# Side-chain substitutions in a minibinder against a DUF2203 protein

The target is a bacterial protein containing a DUF2203 domain, and the sequence used may cover only that domain. Its site is mostly helical, with hydrophobic side chains bordered by charged ones and by loops.

Target sequence: MQSRKLFRVDEANAVVPRLTLWIERLQRGALRLEEEMRLLAGARGVALDAIATDDLLRERPAARVLVEELDAIVREIEESGAHLKDVRLGLVDFPSERDGQTIYLCWQFGEPEVAFWHGLQDGFAGRQPLPGSPRARTLQ

Starting binder, a 68-residue design with two helices: MSRREEREERREEKIRKYRRIIRELRRLERRLEERLEESDDEEEARILKRGIRLIIIFMLVRARVFLN

In silico complex, binder last:
């Protein structure tokens, strides 16, 4: 069992600028990997979805370099204590607690700060505004 | 059978293929995570963690192809 940091909102917000840059780099790197896959698929005369990851890494040195770069970025996110839930949508959860129970602070790439939370079973779709957020004040 | 209908059918088949690929990658990720939780060997844990990160990276690559 790995130990897990529990974040306060201010701690999670301190990571947001780095997360934004990390997600940008992950998404750009994925585009570059997709291009490497297209090149290999073209050389083999097969559809893109027929390219196995192992084949790509074995045959395309540029793909190996890209993967090492992306691996390092995902590792930085892991070491920050944030949970990368969906890189495509840029969904990130921070373990936190409320009244002694574990919850997740919820952030999506493009949001300037952490403004939402959800319980362990609710996920992004069930996220609720944090007290004092613009959405919570609007509902008052 | 119109050209429009044939195009839509091919798009739907492509989407089904990518959803299957993503489902398989998520299944593998969960398996590696379970093995990592059971591991008490630092070198094995390092290998498993890297494998999990690679799956995350390639789920991103596959999902981008699916959405574009």
């Amino acid at each position: 069992m790995q130990s897990r940091k529990l974040f306060r909102v201010d701690e999670a917000n301190a990571v947001v600028p780095r997360l934004t840059l990390w997600i940008e780099r992950l998404q750009r790197g994925a585009l570059r990997l997709e291009e490497e896959m297209r090149l290999l698929a073209g050389a083999r005369g097969v559809a893109l979805d027929a390219i196995a990851t192992d084949d790509l890494l074995r045959e395309r040195p540029a793909a190996r370099v890209l993967v090492e770069e992306l691996d390092a970025i995902v590792r930085e996110i892991e070491e920050s204590g944030a949970h990368l839930k969906d890189v495509r949508l840029g969904l990130v959860d921070f373990p936190s607690e409320r009244d002694g129970q574990t919850i997740y602070l919820c952030w999506q790439f493009g949001e300037p700060e952490v403004a939402f939370w959800h319980g362990l079973q609710d996920g992004f779709a069930g996220r609720q505004p944090l007290p004092g957020s613009p959405r919570a004040r609007t509902l008052q | 059978m119109s050209r429009r209908e044939e195009r839509e059918e091919r798009r739907e088949e492509k989407i089904r293929k990518y959803r299957r690929i993503i489902r398989e990658l998520r299944r593998l990720e969960r398996r590696l995570e379970e093995r990592l939780e059971e591991s008490d060997d630092e070198e094995e844990a390092r290998i498993l963690k890297r494998g999990i990160r690679l799956i995350i990276i390639f789920m991103l690559v596959r999902a981008r192809v699916f959405l574009n």

All structures and affinity changes here are computed, and none has been measured in the lab. Each variant is built on and compared with the reference, the best design so far. Substitutions always refer to the binder.

## Lys17Leu + Arg53Trp + Leu67Asn

Predicted affinity falls sharply, and the variant has no reliable pose. In the reference, binder Lys17 forms a salt bridge with target Asp49, Arg53 bridges target Asp71 and Glu78, and Leu67 rests against target Arg88. Neutral replacements cannot keep those salt bridges, a plausible cause of the loss.

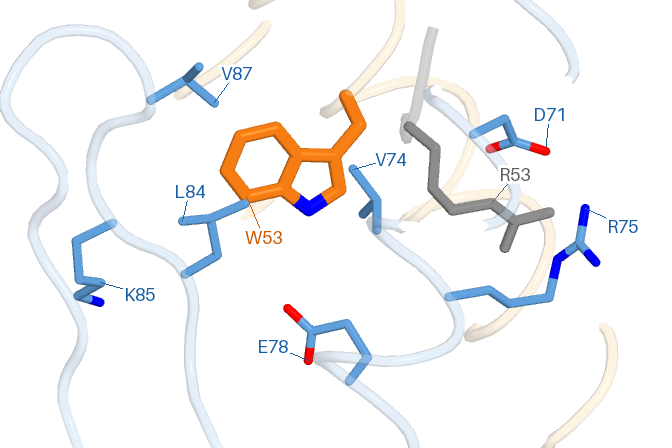
Arg53Trp near target Asp71, Val74, Arg75 and Glu78, with the old side chain gray, the new one orange and target residues blue. Here and below, any dashes link polar atoms that lie close in one sampled model; a bond that most other predictions lack is treated as absent in the text.

## Ile57Met + Leu60Glu + Ala63Ser

This variant loses much of its predicted affinity and cannot be placed with confidence. Binder Ile57 normally lies against target Leu70, Asp71 and Val74, Leu60 against target Leu26, Ala30, Val87 and Arg88, and Ala63 against that same arginine. Putting a charge in Leu60's largely hydrophobic setting is probably costly, though its effect is not isolated.

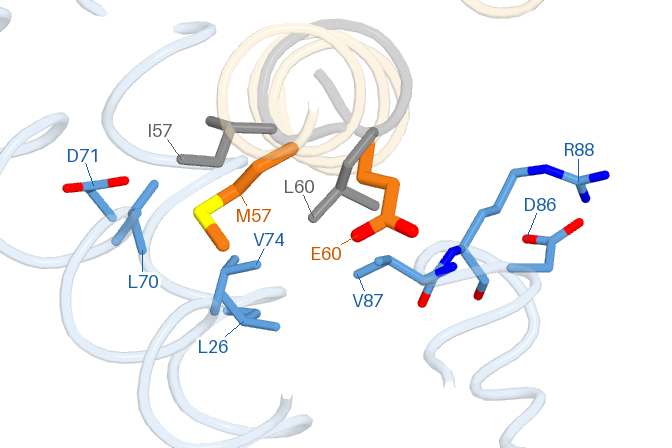
Ile57Met and Leu60Glu overlaid on the reference pose, near target Leu26, Leu70, Val74 and Val87.

## Glu37Ala + Arg50Lys

Predicted affinity falls. Binder Glu37 only grazes the target, and alanine makes no lasting contact. Binder Arg50 bridges target Glu68 and Asp71, whereas lysine bridges Glu68 and merely touches Asp71. Either substitution could be responsible.

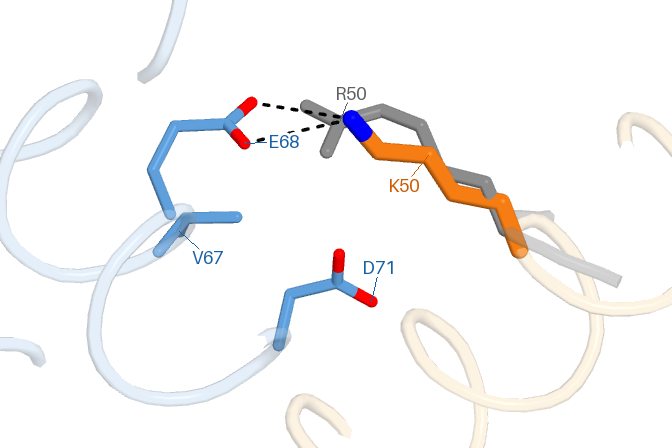
Arg50Lys beside target Val67, Glu68 and Asp71.

## Arg53Phe + Ile57Tyr + Val61Gly

A steep fall in predicted affinity follows, with no dependable pose. Phenylalanine lacks the charge of binder Arg53, and tyrosine may crowd the space Ile57 fills. Glycine gives up Val61's packing against target Ala30, Leu33 and Glu34, and also tends to weaken helices.

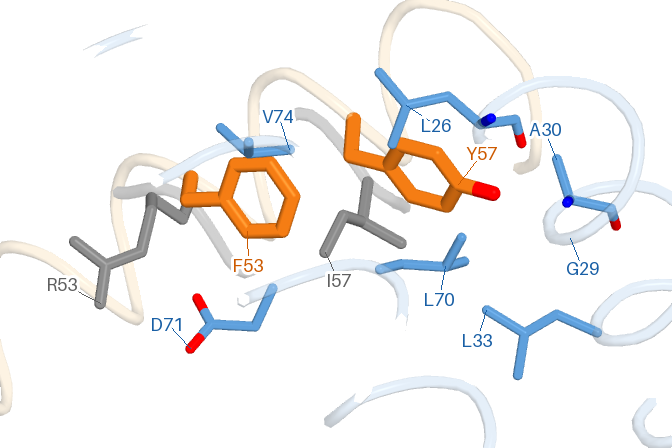
Ile57Tyr and Arg53Phe overlaid on the reference pose, near target Leu33, Leu70, Asp71 and Val74.

## Ile56Leu + Phe58Trp

Predicted affinity rises, and this variant becomes the reference. Binder Trp58 keeps the phenylalanine's contacts with target Leu33, Thr53, Leu56 and Val67 and also reaches target Leu57. The larger ring probably fills this hydrophobic patch better, although the binder's new Leu56, still only brushing the target, may contribute.

Elsewhere, binder Lys17 gains a hydrogen bond to the backbone of target Asp49, and Arg62 gains one to target Thr53. Binder Val65 shifts from target Glu34 to Met37.

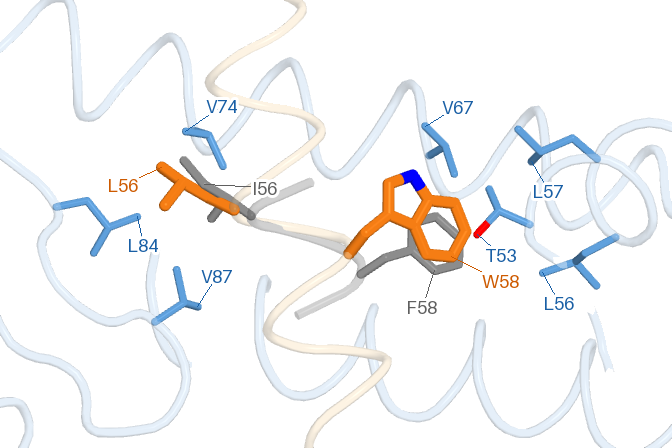
Phe58Trp and Ile56Leu with target Thr53, Leu56, Leu57, Val67 and Val87.

## Arg53Val + Ile57Phe

Predicted affinity drops heavily, and the placement becomes uncertain. Valine has neither the reach nor the charge that binder Arg53 uses to pair with target Asp71 and Glu78. A rigid ring at binder position 57 may also fit poorly against target Leu70 and Val74.

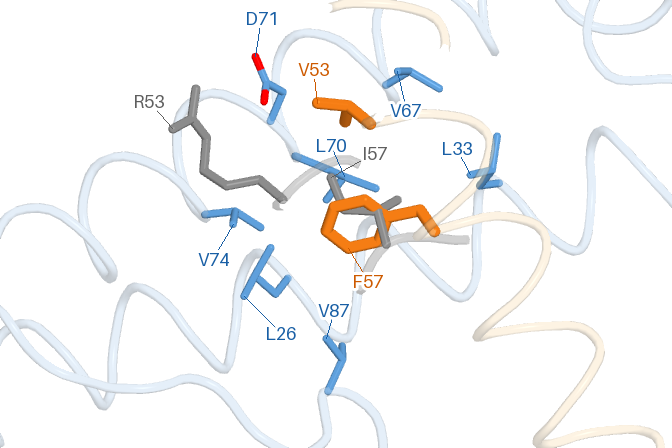
Ile57Phe and Arg53Val near target Leu70, Asp71 and Val74.

## Glu37Asp + Arg50Lys + Arg53Tyr

The fall in predicted affinity is large, and no trustworthy pose emerges. Binder Glu37 has no stable target contact to lose, but both arginines pair with target Asp71 and its acidic neighbors. Lysine preserves a positive charge and tyrosine does not, making position 53 the likelier culprit.

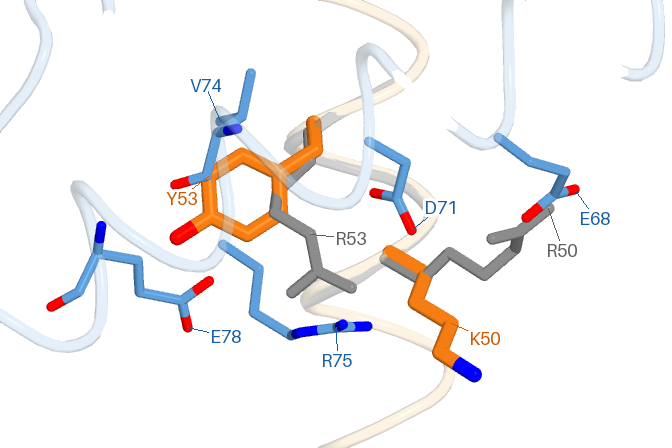
Arg53Tyr and Arg50Lys overlaid on the reference pose, near target Glu68, Asp71 and Glu78.

## Tyr18Ser + Ile57Val + Arg64Ile

Here predicted affinity falls. Binder Val57, one carbon smaller than isoleucine, keeps target Leu70 but loses Asp71 and Val74. Binder Ile64 touches target Gln27 and Leu31 but forfeits the arginine's salt bridge to target Glu34, while Ser18 drops a faint contact with target Arg88. The recently gained hydrogen bonds also vanish, so the cost may be shared.

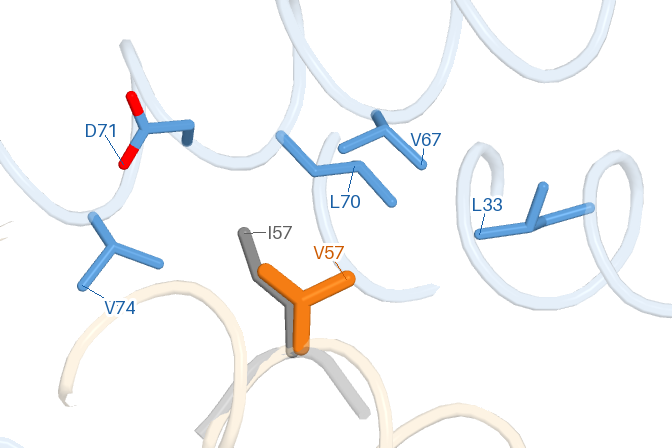
Ile57Val among target Leu33, Val67, Leu70, Asp71 and Val74.

## Ile57Val + Val61Asn

Predicted affinity falls a long way, leaving the pose unresolved. The previous variant still docks with binder Val57, which casts suspicion on Asn61 or the combination. A polar amide likely suits target Ala30 and Leu33 less well than the binder's original valine.

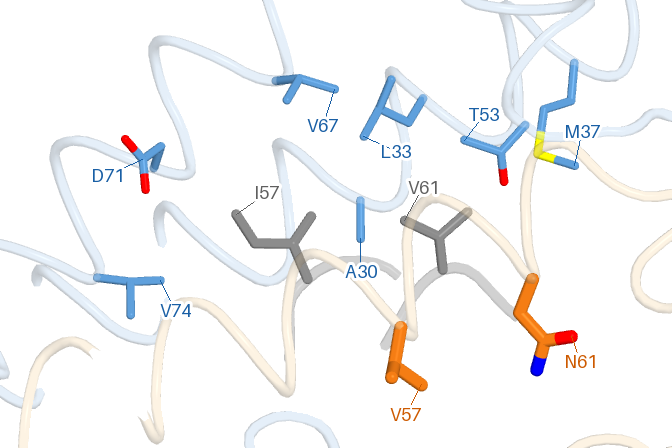
Ile57Val and Val61Asn overlaid on the reference pose, near target Ala30, Leu33 and Val74.

## Arg53Glu + Leu54Lys + Ile57Glu

The result is far lower predicted affinity and no credible pose. Binder Arg53 and Ile57 both contact target Asp71, so glutamates there would probably be repelled. Lysine adds another charge where binder Leu54 skims target Val67 and Asp71.

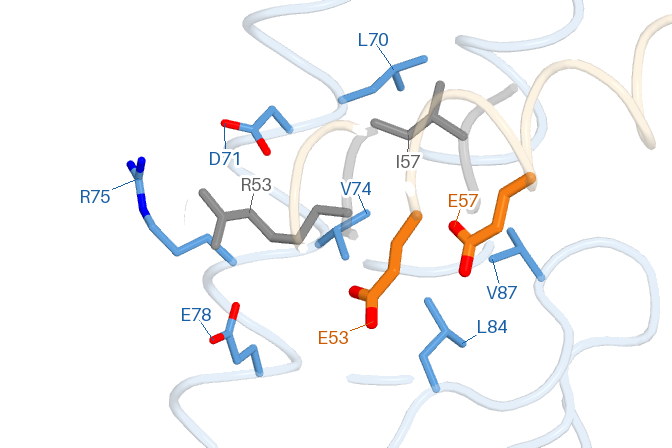
Ile57Glu and Arg53Glu near target Leu70, Asp71, Val74 and Glu78.

## Lys14Arg + Tyr18Ser + Leu67Phe

Predicted affinity declines. Binder Lys14 lightly touches target Asp49, Tyr18 and Leu67 lightly touch target Arg88, and none of their replacements holds a contact. Target Asp49 also loses its backbone hydrogen bond from binder Lys17 and its packing with binder Val65, so small peripheral losses may add up.

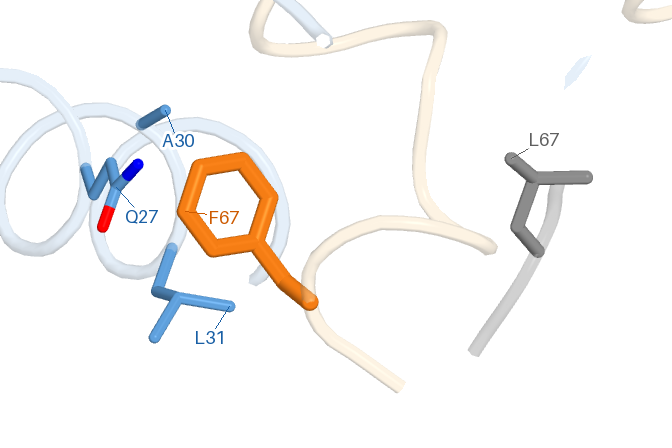
Leu67Phe near target Gln27, Ala30 and Leu31, with the old binder overlaid on the new pose.

## Lys14Leu + Lys49Arg + Arg62Leu

Predicted affinity rises, making this the new reference. Binder Leu14 packs against target Asp49, which the lysine only grazed, and binder Arg49 remains marginal near target Glu78. Binder Leu62 loses the arginine's hydrogen bonds to target Thr53 and the Ile51 backbone, with no steady contact in return. The added packing may help, but the contacts do not fully explain the gain.

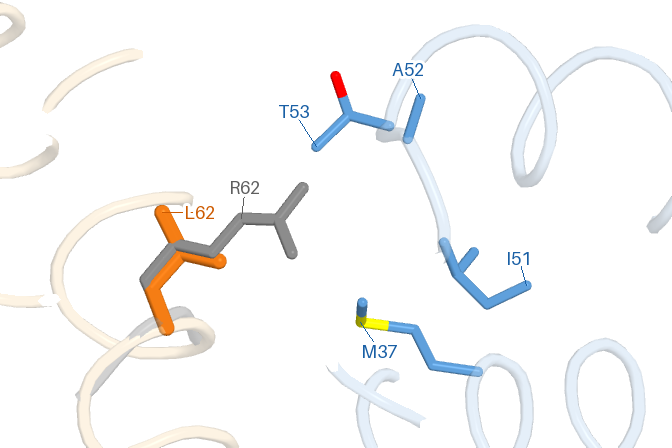
Arg62Leu near target Met37, Ile51, Ala52 and Thr53.

## Glu13Arg + Ile47Arg + Arg50Lys

Predicted affinity is essentially unchanged, and the reference stays. Binder positions 13 and 47 make no lasting target contact before or after. Binder Lys50 touches target Asp71 but forms neither of the arginine's salt bridges, suggesting that this reference can spare them.

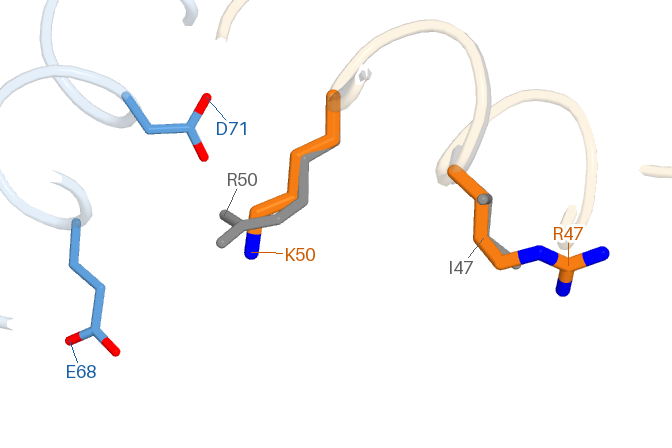
Arg50Lys and Ile47Arg, shown with target Glu68 and Asp71.

## Arg50Lys + Ala63Ser

Predicted affinity holds about level, so neither substitution is carried forward. Binder Lys50 keeps the bridge to target Glu68 and rests against Asp71, while Ser63 touches target Arg88 as alanine does. The earlier fall with Glu37Ala + Arg50Lys may therefore reflect position 37 or the different reference.

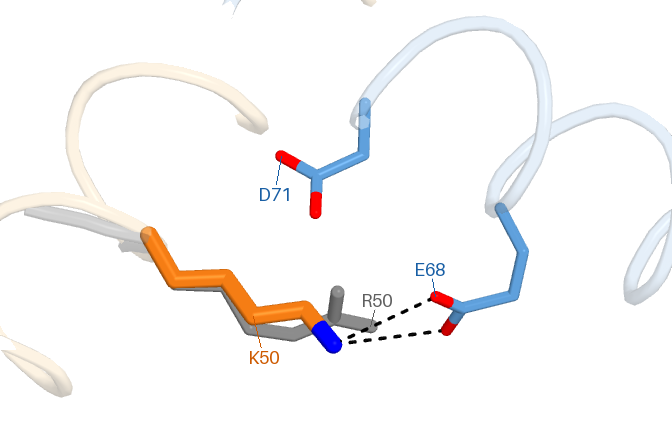
Arg50Lys beside target Glu68 and Asp71.

## Arg10His + Arg53Met + Val61Thr

Predicted affinity plunges, and the pose is unreliable. Mostly neutral histidine replaces binder Arg10, which bridges target Asp49. Methionine offers much of Arg53's length without its charge, and threonine brings a hydroxyl to target Ala30 and Leu33. Similar shapes appear insufficient when the chemistry changes.

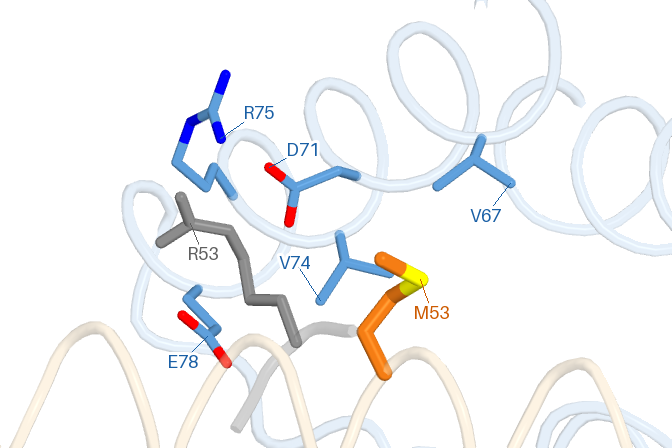
Arg53Met near target Asp71, Val74, Arg75 and Glu78.

## Arg49Ile + Arg53Phe

Predicted affinity falls far, with no convincing placement. Binder Arg49 hardly contacts target Glu78, while Arg53 forms salt bridges with both that residue and target Asp71. Losing those bridges is the more likely explanation.

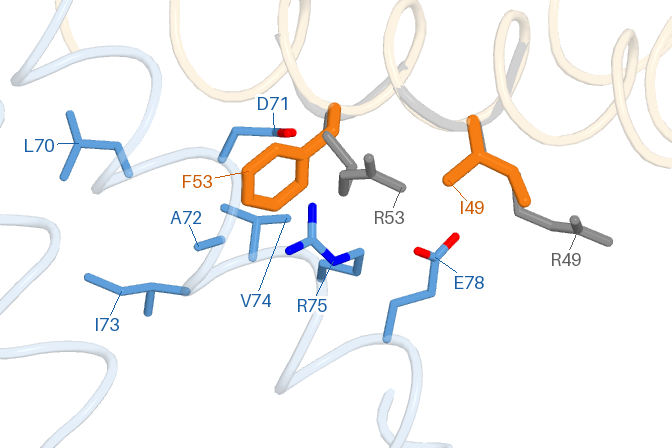
Arg53Phe and Arg49Ile overlaid on the reference pose, near target Asp71, Arg75 and Glu78.

## Leu54Ala + Ile57Met

A large loss of predicted affinity leaves this variant without a settled pose. Alanine trims binder Leu54's slight contact with target Val67 and Asp71. Flexible, unbranched methionine may fit target Leu70 and Val74 less snugly than binder Ile57, so hydrophobicity alone may not suffice.

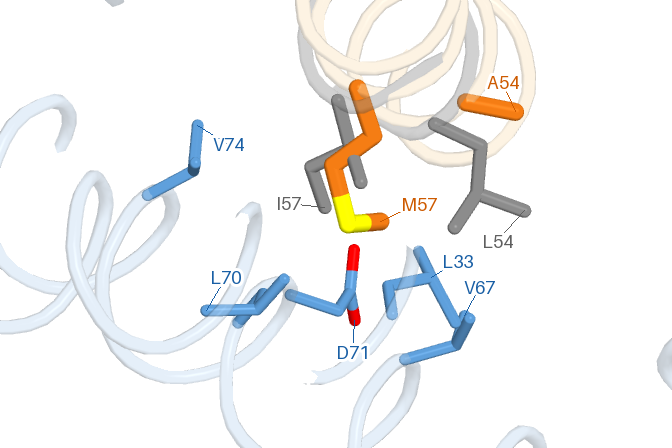
Ile57Met and Leu54Ala near target Val67, Leu70, Asp71 and Val74.

## What this target wants from a binder

The best design carries Lys14Leu + Lys49Arg + Ile56Leu + Phe58Trp + Arg62Leu. Its modelled interface is confident, and its predicted affinity is far above that of the start.

Final binder: MSRREEREERREELIRKYRRIIRELRRLERRLEERLEESDDEEEARILRRGIRLILIWMLVLARVFLN

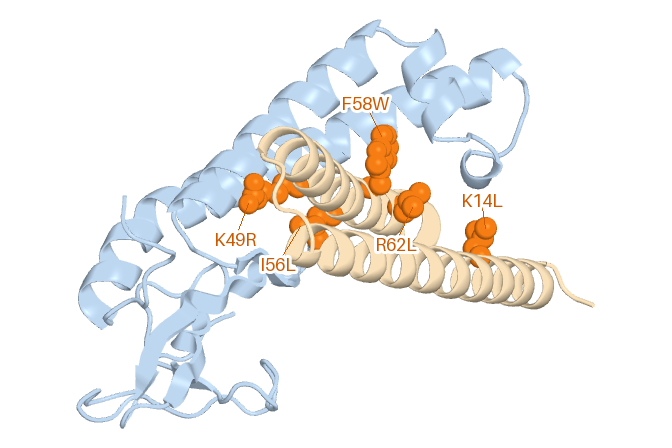
The final complex, with the target pale blue, the binder pale orange and side chains that differ from the start as orange spheres.

The predictions favor a hydrophobic face on the binder's second helix: isoleucine at 57 against target Leu70 and Val74, tryptophan at 58 reaching target Leu57, leucine at 60 against target Leu26 and Val87, and valine at 61 against target Ala30 and Leu33.

They also favor positive charges around that face. Binder Arg53 pairs with target Asp71 and Glu78, Arg64 with target Glu34, and Arg10 and Lys17 with target Asp49, where binder Leu14 also packs. In the final design, binder position 50 tolerates lysine and 63 tolerates serine, while 62 needs no hydrogen bond.

The predictions argue against removing the binder's charge at 53, reshaping 57, adding an acid at 60, or placing glycine or a polar residue at 61. Every variant that changes one of these positions has lower predicted affinity, though each carries other substitutions too, so the individual effects remain inferences.